Researcher: The surface to cover belongs to an SH3 domain-containing protein from Paenibacillaceae, possibly just one domain of it. A nanobody lies across its aromatic-rich strands and an acidic loop.

The target sequence is: MSQTYKVMIQHRINYPTPIELTQGQTVILGRVDDDPDGWRNWRYCYTLDHSMEGWVPEQIIQAKDKEGIITENYSAKELDVNEGDTVELLQELNGWGWCMSTNREYGWVPMRNLQLASQ

The starting nanobody is: QVQLQESGGGLVQAGGSLRLSCAASGRTRYVIKMGWFRQAPGKEREFVAAIDLDIGYTNYADSVKGRFTISRDNAKNTVYLQMNSLKPEDTAVYYCAADDVRPGYPGTDYWGQGTQVTVSS

In silico complex, binder last:
């Protein structure tokens, strides 16, 4: 069930060419973000042809040695939002929310930038 | 808060070789790629070579392919640029660069002070 959130702190896209992955796709595995003051459970991944790379939630990776299989379609696309904007939260993973804007644009926003809207 | 220290520049005759080194220190947790750029007088800084520190994948500018080799020693947080068959056109200040890919923060490029490479004919 999606819920409406208010953007309390603006978010700007940090990675203009996000990694895009499909279910069943094999990726090469890089490091895990294990910074206690950062974002946990995100893994840096590379497509086999090295055309894309980026952070991927560990929940959707079946890792084996230096490679992994992606278990769900995934985009690392982030959503540009301004303070005061309204978004629908569709999924929350590892401190980030996959959101839809009122213009039907989709992307990740840090949950710490959002507050559940009152009715 | 990444510091990059280059070394190995100098004067060399055409056809010669040089090996540049770049040691990274400080907060290197999110430094996944390192590489080299160069800038000749009156020209814009141009890409030379880069290496991914985790998987070892390399990229080169067309003008240096087959002559230059980038490599890494992760135990020393150091990358190297082996430059062979040098031409006068390779004369430039060579800058080490590191790319910070921290999630949720603006991307930050770190640069060394540069090291001069001069190739005489």
């Amino acid at each position: 069930m999606s819920q409406t959130y208010k953007v309390m702190i603006q978010h700007r896209i940090n990675y203009p060419t996000p990694i895009e992955l499909t279910q069943g796709q094999t990726v090469i595995l890089g490091r895990v973000d294990d910074d206690p003051d950062g974002w946990r459970n995100w893994r840096y991944c590379y497509t086999l042809d090295h055309s894309m790379e980026g952070w991927v939630p560990e929940q959707i990776i079946q890792a084996k040695d230096k490679e992994g299989i992606i278990t769900e379609n995934y985009s690392a696309k982030e959503l540009d939002v301004n303070e005061g904007d309204t978004v629908e939260l569709l999924q929350e993973l590892n401190g980030w929310g996959w959101c839809m804007s009122t213009n039907r644009e989709y992307g990740w926003v840090p949950m710490r930038n959002l507050q559940l809207a009152s009715q | 808060q990444v510091q990059l220290q280059e070394s190995g520049g100098g004067l060399v005759q055409a056809g010669g070789s040089l090996r540049l080194s770049c040691a990274a220190s400080g907060r290197t947790r999110y430094v996944i790629k390192m590489g080299w750029f160069r800038q000749a007088p009156g020209k814009e800084r141009e890409f030379v070579a880069a290496i991914d520190l985790d998987i070892g994948y390399t990229n080169y500018a067309d003008s240096v392919k087959g002559r230059f080799t980038i490599s890494r020693d992760n135990a020393k947080n150091t990358v190297y640029l082996q430059m062979n068959s040098l031409k006068p056109e390779d004369t430039a200040v060579y800058y080490c660069a590191a790319d910070d890919v921290r999630p949720g923060y603006p991307g930050t490029d770190y640069w060394g002070q540069g090291t001069q490479v001069t190739v005489s004919s």

Modeller: Every structure and binding outcome here is computed, and none is measured. Numbering is sequential along each chain, with no antibody scheme. Swaps are always in the binder, and each mutant is compared with the parent sequence, the best design so far.

Researcher: In which direction does tyrosine in place of Ile55, in CDR2, push binding?

Modeller: Sharply downward, in the prediction. Tyrosine keeps isoleucine's contact with target Tyr46, reaches Ile28 and hydrogen-bonds to the Leu29 backbone. But binder Tyr30 loses hold of target Asp33, so the larger ring may shift the whole nanobody.

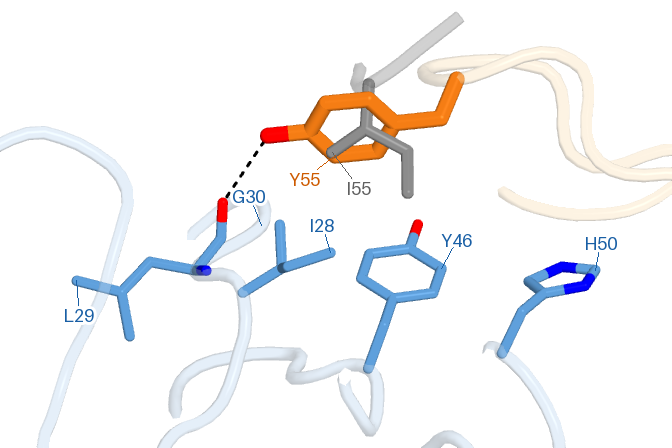
Tyrosine in place of Ile55 near target Ile28, Leu29 and Tyr46, with the old side chain gray, the new orange and target residues blue. Only one of the repeated predictions is pictured each time, with dashes for its possible hydrogen bonds; the text goes by what most predictions agree on, which may be fewer bonds.

Researcher: With arginine in place of Pro103 and proline in place of Tyr105, both in CDR3, how does the binder compare?

Modeller: It is predicted to bind comparably. Arginine extends proline's contacts with target Trp39 and Trp55 to Trp42 and Trp96, but loses the backbone hydrogen bond to Trp39, perhaps an even trade. Position 105 only grazes the target either way.

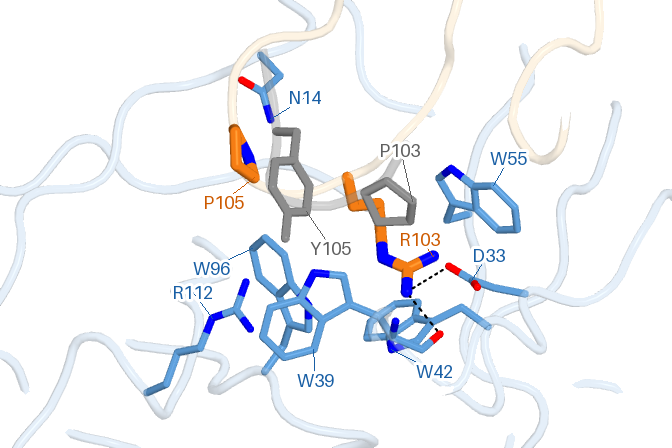
The swaps at Pro103 and Tyr105, with target Asn14, Trp39, Trp42, Trp55 and Trp96.

Researcher: Is a mutant with valine in place of Ile32, glutamate in place of Leu53 and leucine in place of Tyr105 better, worse or the same?

Modeller: Worse, as modelled. Valine keeps the CDR1 contacts with target Arg31 and Tyr44, and the other two positions remain peripheral. Binder Asp52 loses its hydrogen bond to target Tyr46, but no single swap can be blamed.

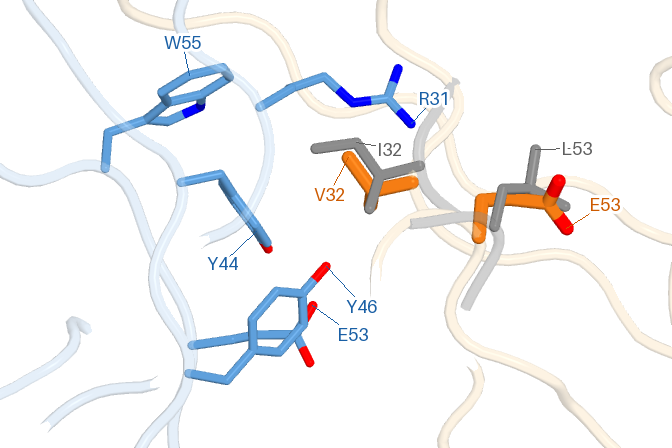
The swaps at Ile32 and Leu53, with target Arg31, Tyr44 and Tyr46.

Researcher: Evaluate the effect on affinity of methionine in place of Pro103.

Modeller: Predicted affinity increases, and this becomes the parent sequence. Methionine touches target Trp39, Trp42, Trp55 and Trp96, adding two rings while keeping the backbone bond to Trp39. A longer, uncharged side chain probably fills this aromatic pocket better than proline.

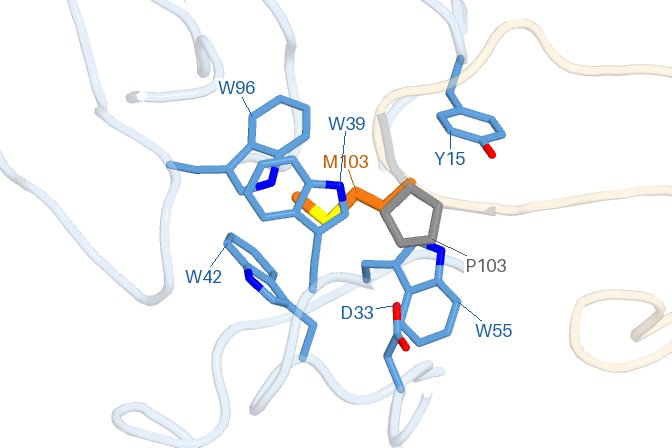
Methionine in place of Pro103, among target Trp39, Trp42, Trp55 and Trp96.

Researcher: Do arginine in place of Lys33 and leucine in place of Met103 weaken the interaction?

Modeller: No, the modelled interaction tightens, and both are carried forward. Arginine preserves CDR1's salt bridge to target Glu53, and leucine meets the same tryptophans. The backbones of binder Gly104 and Tyr105 gain hydrogen bonds to target Asn14 and Tyr15, which may outweigh contacts lost elsewhere. Neither swap can take sole credit.

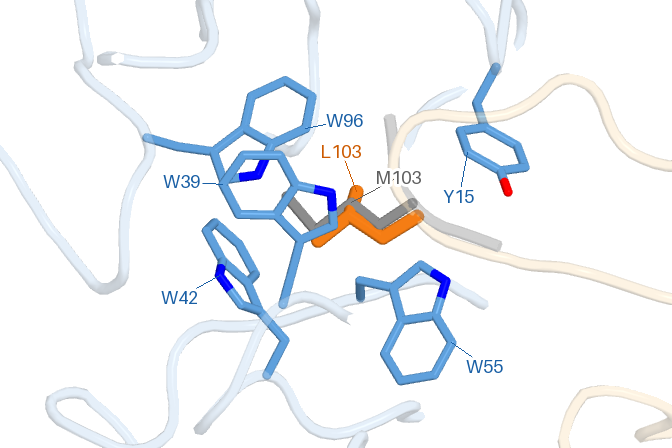
Leucine in place of Met103, with target Tyr15, Trp39, Trp42, Trp55 and Trp96.

Researcher: Do lysine in place of Arg33, asparagine in place of Asp52 and methionine in place of Leu103 improve binding?

Modeller: No, it is predicted to bind worse. Asparagine hydrogen-bonds to target Tyr46 and removes a negative charge near Glu53, while binder Ile55 slips off target Ile28. The other swaps undo the previous gain despite retaining their contacts, which may explain the decline.

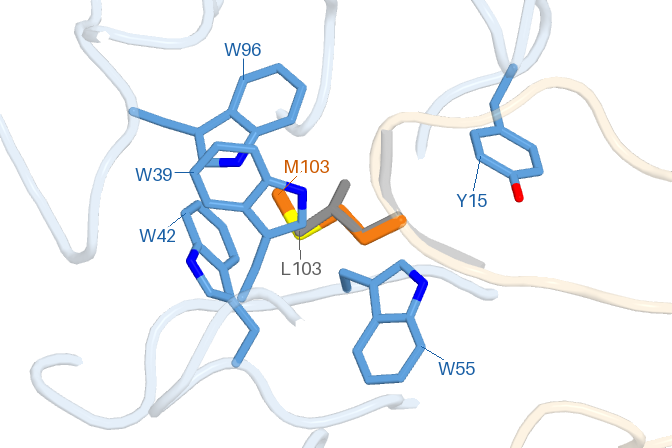
Methionine in place of Leu103, with target Trp39, Trp42, Trp55 and Trp96.

Researcher: Which way does binding move with phenylalanine in place of Tyr30, lysine in place of Ile55 and serine in place of Tyr57?

Modeller: Steeply downward by prediction, and no reliable arrangement of the complex emerges. In the parent sequence, Tyr30 hydrogen-bonds to target Asp33 and Asp35, Ile55 rests against Ile28 and Tyr46, and Tyr57 against His50. All three side chains lose features that suit those partners.

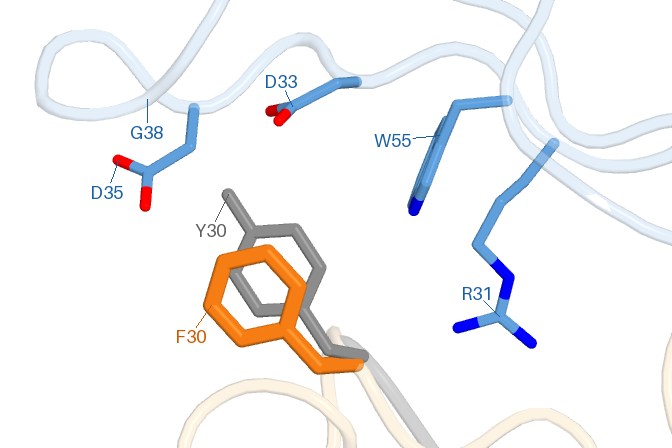
Phenylalanine in place of Tyr30, laid onto the earlier design's pose, near target Asp33, Asp35 and Trp55.

Researcher: How does phenylalanine in place of Tyr30 compare on its own?

Modeller: It is expected to bind far worse. The ring still lies against target Asp33 and Asp35, but loses both hydrogen bonds and its contact with Trp55. Only a hydroxyl is removed, so that group appears to anchor CDR1 to the acidic loop.

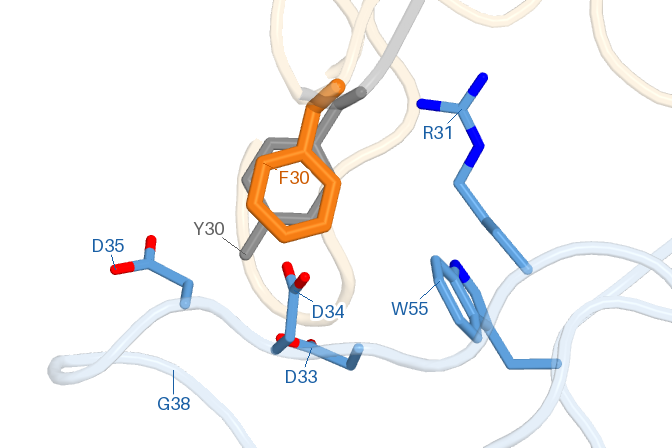
Phenylalanine in place of Tyr30, with target Asp33, Asp35 and Trp55.

Researcher: Better, worse or the same with lysine in place of Arg29, alanine in place of Asp54 and leucine in place of Pro106?

Modeller: Much worse, as computed. Lysine retains the salt bridge to target Asp34, and position 106 stays peripheral. Alanine gives up aspartate's salt bridge to target Arg31 and hydrogen bond to that residue's backbone. That is the likeliest cause, though it isn't isolated.

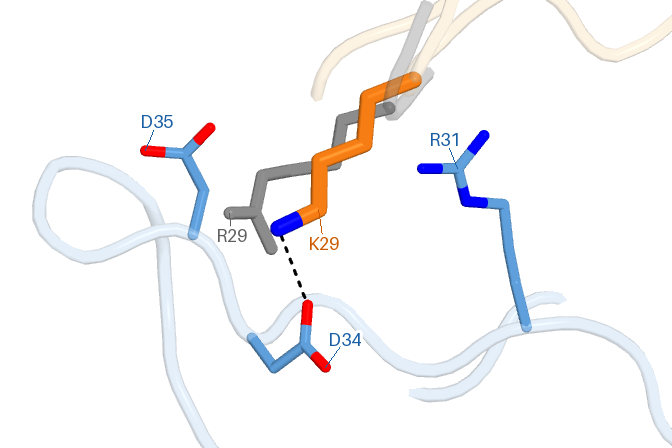
Lysine in place of Arg29, with target Arg31, Asp34 and Asp35.

Researcher: What happens to affinity with serine in place of Arg29, proline in place of Arg102 and glutamate in place of Tyr105?

Modeller: Predicted affinity rises, and all three enter the parent sequence. Serine trades a salt bridge with target Asp34 for a hydrogen bond to Asp35. Position 102 loses its salt bridge to Asp35, but binder Arg27 gains one. Positions 102 and 105 keep their backbone bonds to target Tyr15, and binder Gly107 adds another. Proline may stiffen CDR3 helpfully, though the contributions can't be separated.

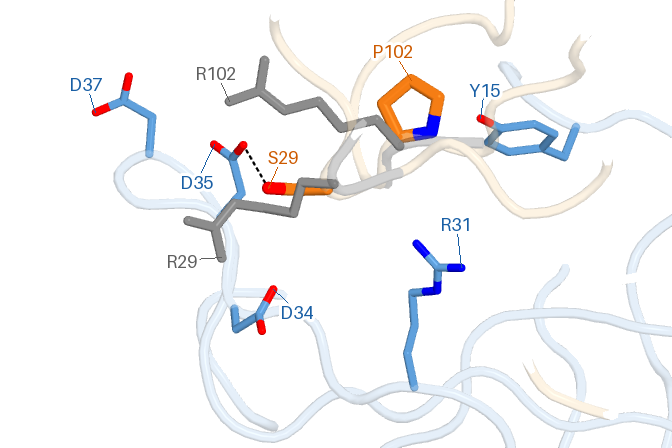
The swaps at Arg29 and Arg102, with target Tyr15, Asp34 and Asp35.

Researcher: Is the interaction weakened by isoleucine in place of Ser29, leucine in place of Tyr57 and valine in place of Leu103?

Modeller: Yes, greatly, in the prediction. Isoleucine cannot make serine's hydrogen bond to target Asp35, while leucine at 57 still touches His50. The shorter valine meets target Asp33 but no longer reaches Trp96, so an underfilled pocket may contribute.

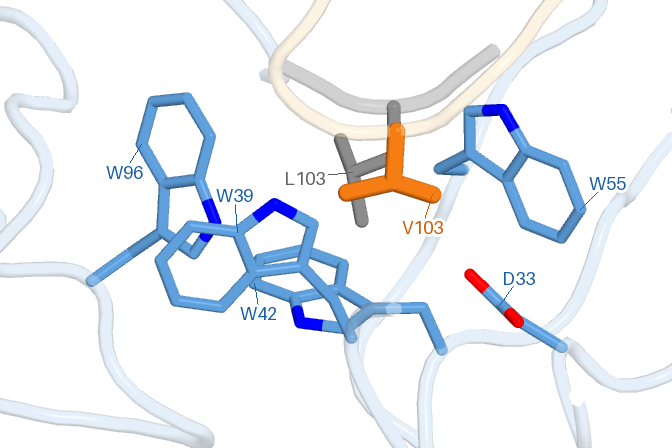
Valine in place of Leu103, with target Asp33, Trp39, Trp42, Trp55 and Trp96.

Researcher: Does valine in place of Ile32, alone, make it bind better?

Modeller: No, modelled binding drops. Valine keeps target Tyr44 and adds Arg31, so local contacts don't explain it. Binder Gly104 and Gly107 lose their backbone bonds to the target, hinting that the smaller side chain changes how the loops sit.

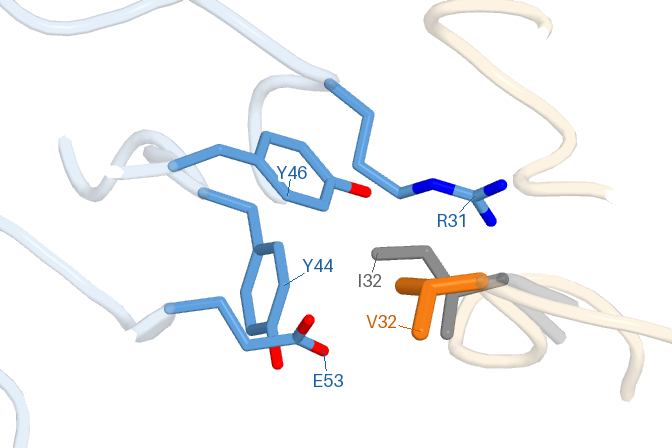
Valine in place of Ile32, with target Arg31 and Tyr44.

Researcher: Where does asparagine in place of Pro106 push binding?

Modeller: Downward, by prediction. Both residues merely brush the target around Asn14, but binder Gly107 loses its backbone bond to target Tyr15. Proline may shape this turn, and asparagine adds no bond to compensate.

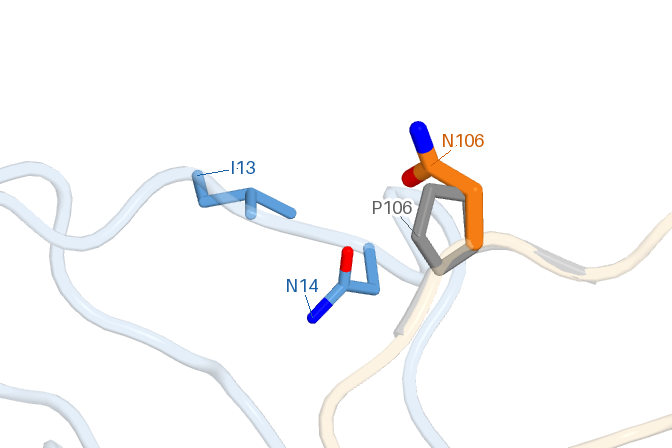
Asparagine in place of Pro106, beside target Ile13 and Asn14.

Researcher: And how does the binder compare with histidine in place of Pro106?

Modeller: Predicted binding is comparable. Histidine settles against target Asn14 and forms hydrogen bonds with it, which may repay the loss of proline's rigidity. The parent sequence keeps proline.

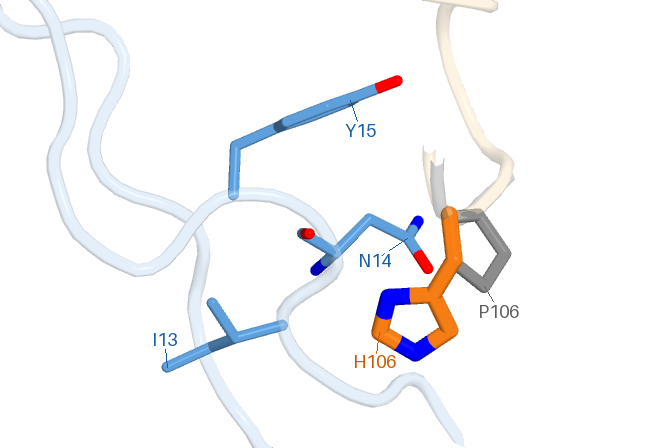
Histidine in place of Pro106, beside target Ile13, Asn14 and Tyr15.

Researcher: Is the mutant with glutamate in place of Val31 and histidine in place of Tyr57 better, worse or the same?

Modeller: Far worse in the prediction, with no trustworthy placement on the target. Val31 had bonded through its backbone to target Arg31, and Tyr57 had leaned on His50. Another negative charge may suit this largely acidic surface poorly, but either swap could be responsible.

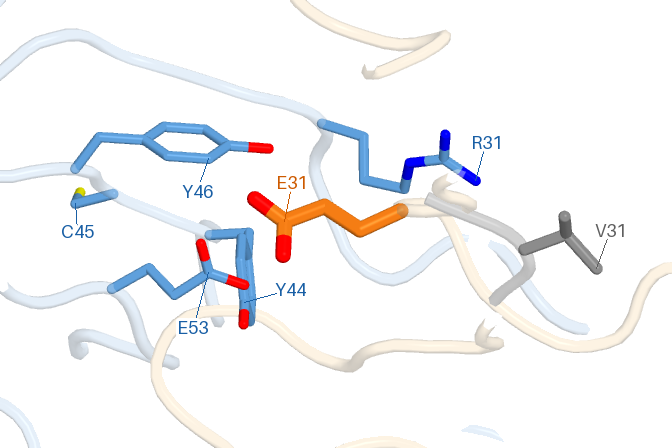
Glutamate in place of Val31, laid onto the earlier design's pose, near target Arg31, Tyr44 and Glu53.

Researcher: Evaluate asparagine in place of Asp52, glutamate in place of Pro106 and proline in place of Gly107.

Modeller: There is no discernible effect on computed affinity. Asparagine keeps aspartate's hydrogen bond to target Tyr46. Position 106 gains a backbone bond to target Asn14, while positions 105 and 107 lose theirs to Tyr15, against which the new proline now rests. The exchanges seem to balance.

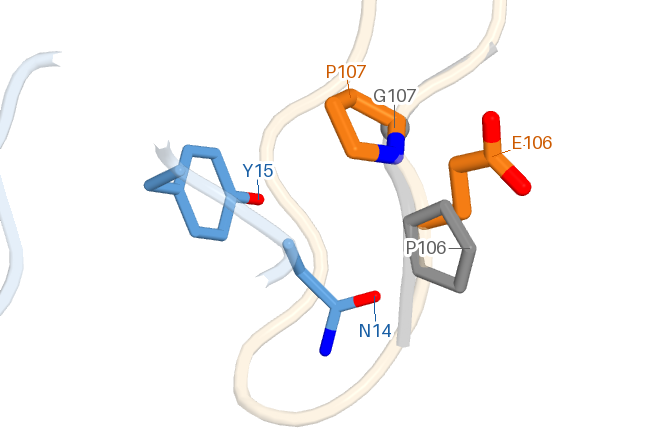
The swaps at Pro106 and Gly107, with target Asn14 and Tyr15.

Researcher: Do glycine in place of Ser29 and asparagine in place of Asp52 weaken the interaction?

Modeller: No, the modelled interaction is essentially unaffected. Glycine loses target Asp35 but keeps the backbone bond to Arg31. Asparagine holds target Tyr46, which binder Asp54 now also engages. Serine's hydrogen bond looks dispensable, at least in this pairing.

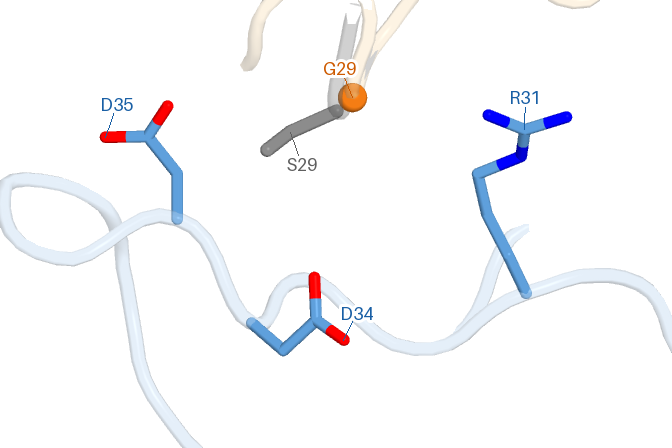
Glycine in place of Ser29, with target Arg31, Asp34 and Asp35.

Researcher: Does binding improve with glutamine in place of Asp54, threonine in place of Glu105 and leucine in place of Pro106?

Modeller: No, predicted binding falls heavily, and the complex has no dependable pose. Neutral glutamine cannot reproduce aspartate's salt bridge to target Arg31. Both mutants that lose Asp54 fare badly, but both also carry Leu106, so the blame remains uncertain.

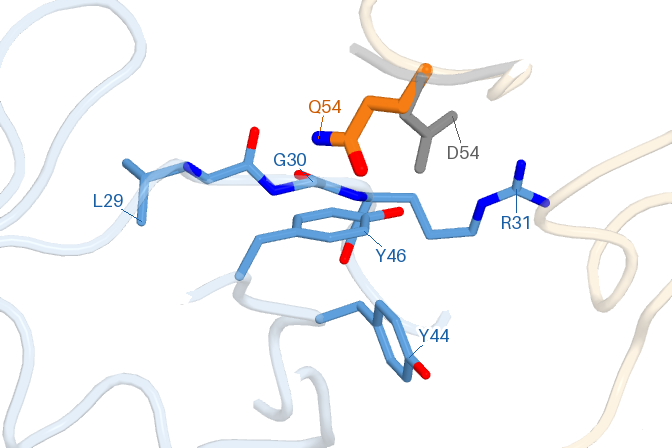
Glutamine in place of Asp54, laid onto the earlier design's pose, near target Gly30, Arg31 and Tyr46.

Researcher: In which direction do tryptophan in place of Tyr30, leucine in place of Ile55 and isoleucine in place of Val101 push binding?

Modeller: Far downward, as modelled. Tryptophan keeps the hydrogen bond to target Asp33 and adds Gly38, and isoleucine gains contact with Trp55 and Tyr15. However, leucine loses target Ile28, and binder Glu105 and Gly107 release Tyr15. The extra bulk may unseat neighbouring contacts.

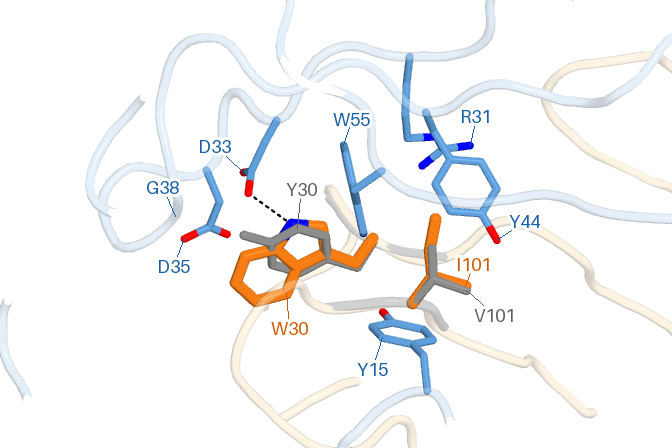
The swaps at Tyr30 and Val101, with target Tyr15, Asp33, Gly38, Tyr44 and Trp55.

Researcher: Which design is best overall?

Modeller: The one carrying Ser29, Arg33, Pro102, Leu103 and Glu105. It is predicted to bind far better than the starting nanobody, with a confidently modelled interface.

Its sequence is: QVQLQESGGGLVQAGGSLRLSCAASGRTSYVIRMGWFRQAPGKEREFVAAIDLDIGYTNYADSVKGRFTISRDNAKNTVYLQMNSLKPEDTAVYYCAADDVPLGEPGTDYWGQGTQVTVSS

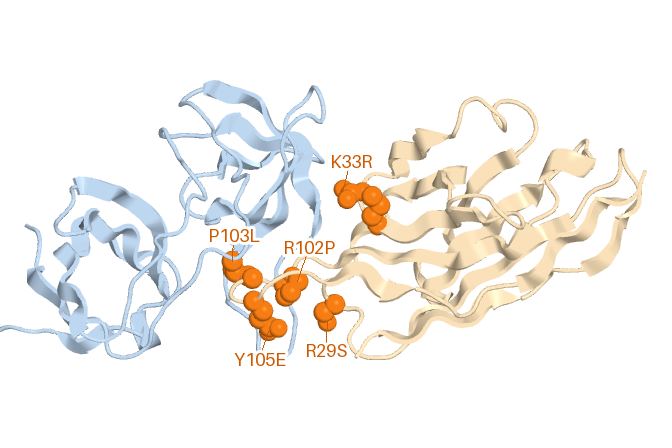
The whole final complex, target pale blue and binder pale orange, with side chains that differ from the start as orange spheres.

Researcher: What does this target want from a binder?

Modeller: The predictions favor a nonpolar side chain at binder position 103 long enough to reach all four pocket tryptophans, such as leucine or methionine. They favor tyrosine at 30, with its hydroxyl available to target Asp33, and isoleucine at both 32 and 55, against target Tyr44 and the Ile28 and Tyr46 patch respectively. Less directly, they support aspartate at 54 opposite target Arg31, a positive charge at 33 opposite Glu53, and a CDR3 backbone that hydrogen-bonds to Asn14 and Tyr15.

Position 52 accepts aspartate or asparagine, 29 can be small, and 106 accepts proline or histidine. Avoid removing the Tyr30 hydroxyl, shortening Ile32, or putting tyrosine at 55 or asparagine at 106. Extra contacts at one residue bring little predicted benefit when the rest of the interface loosens.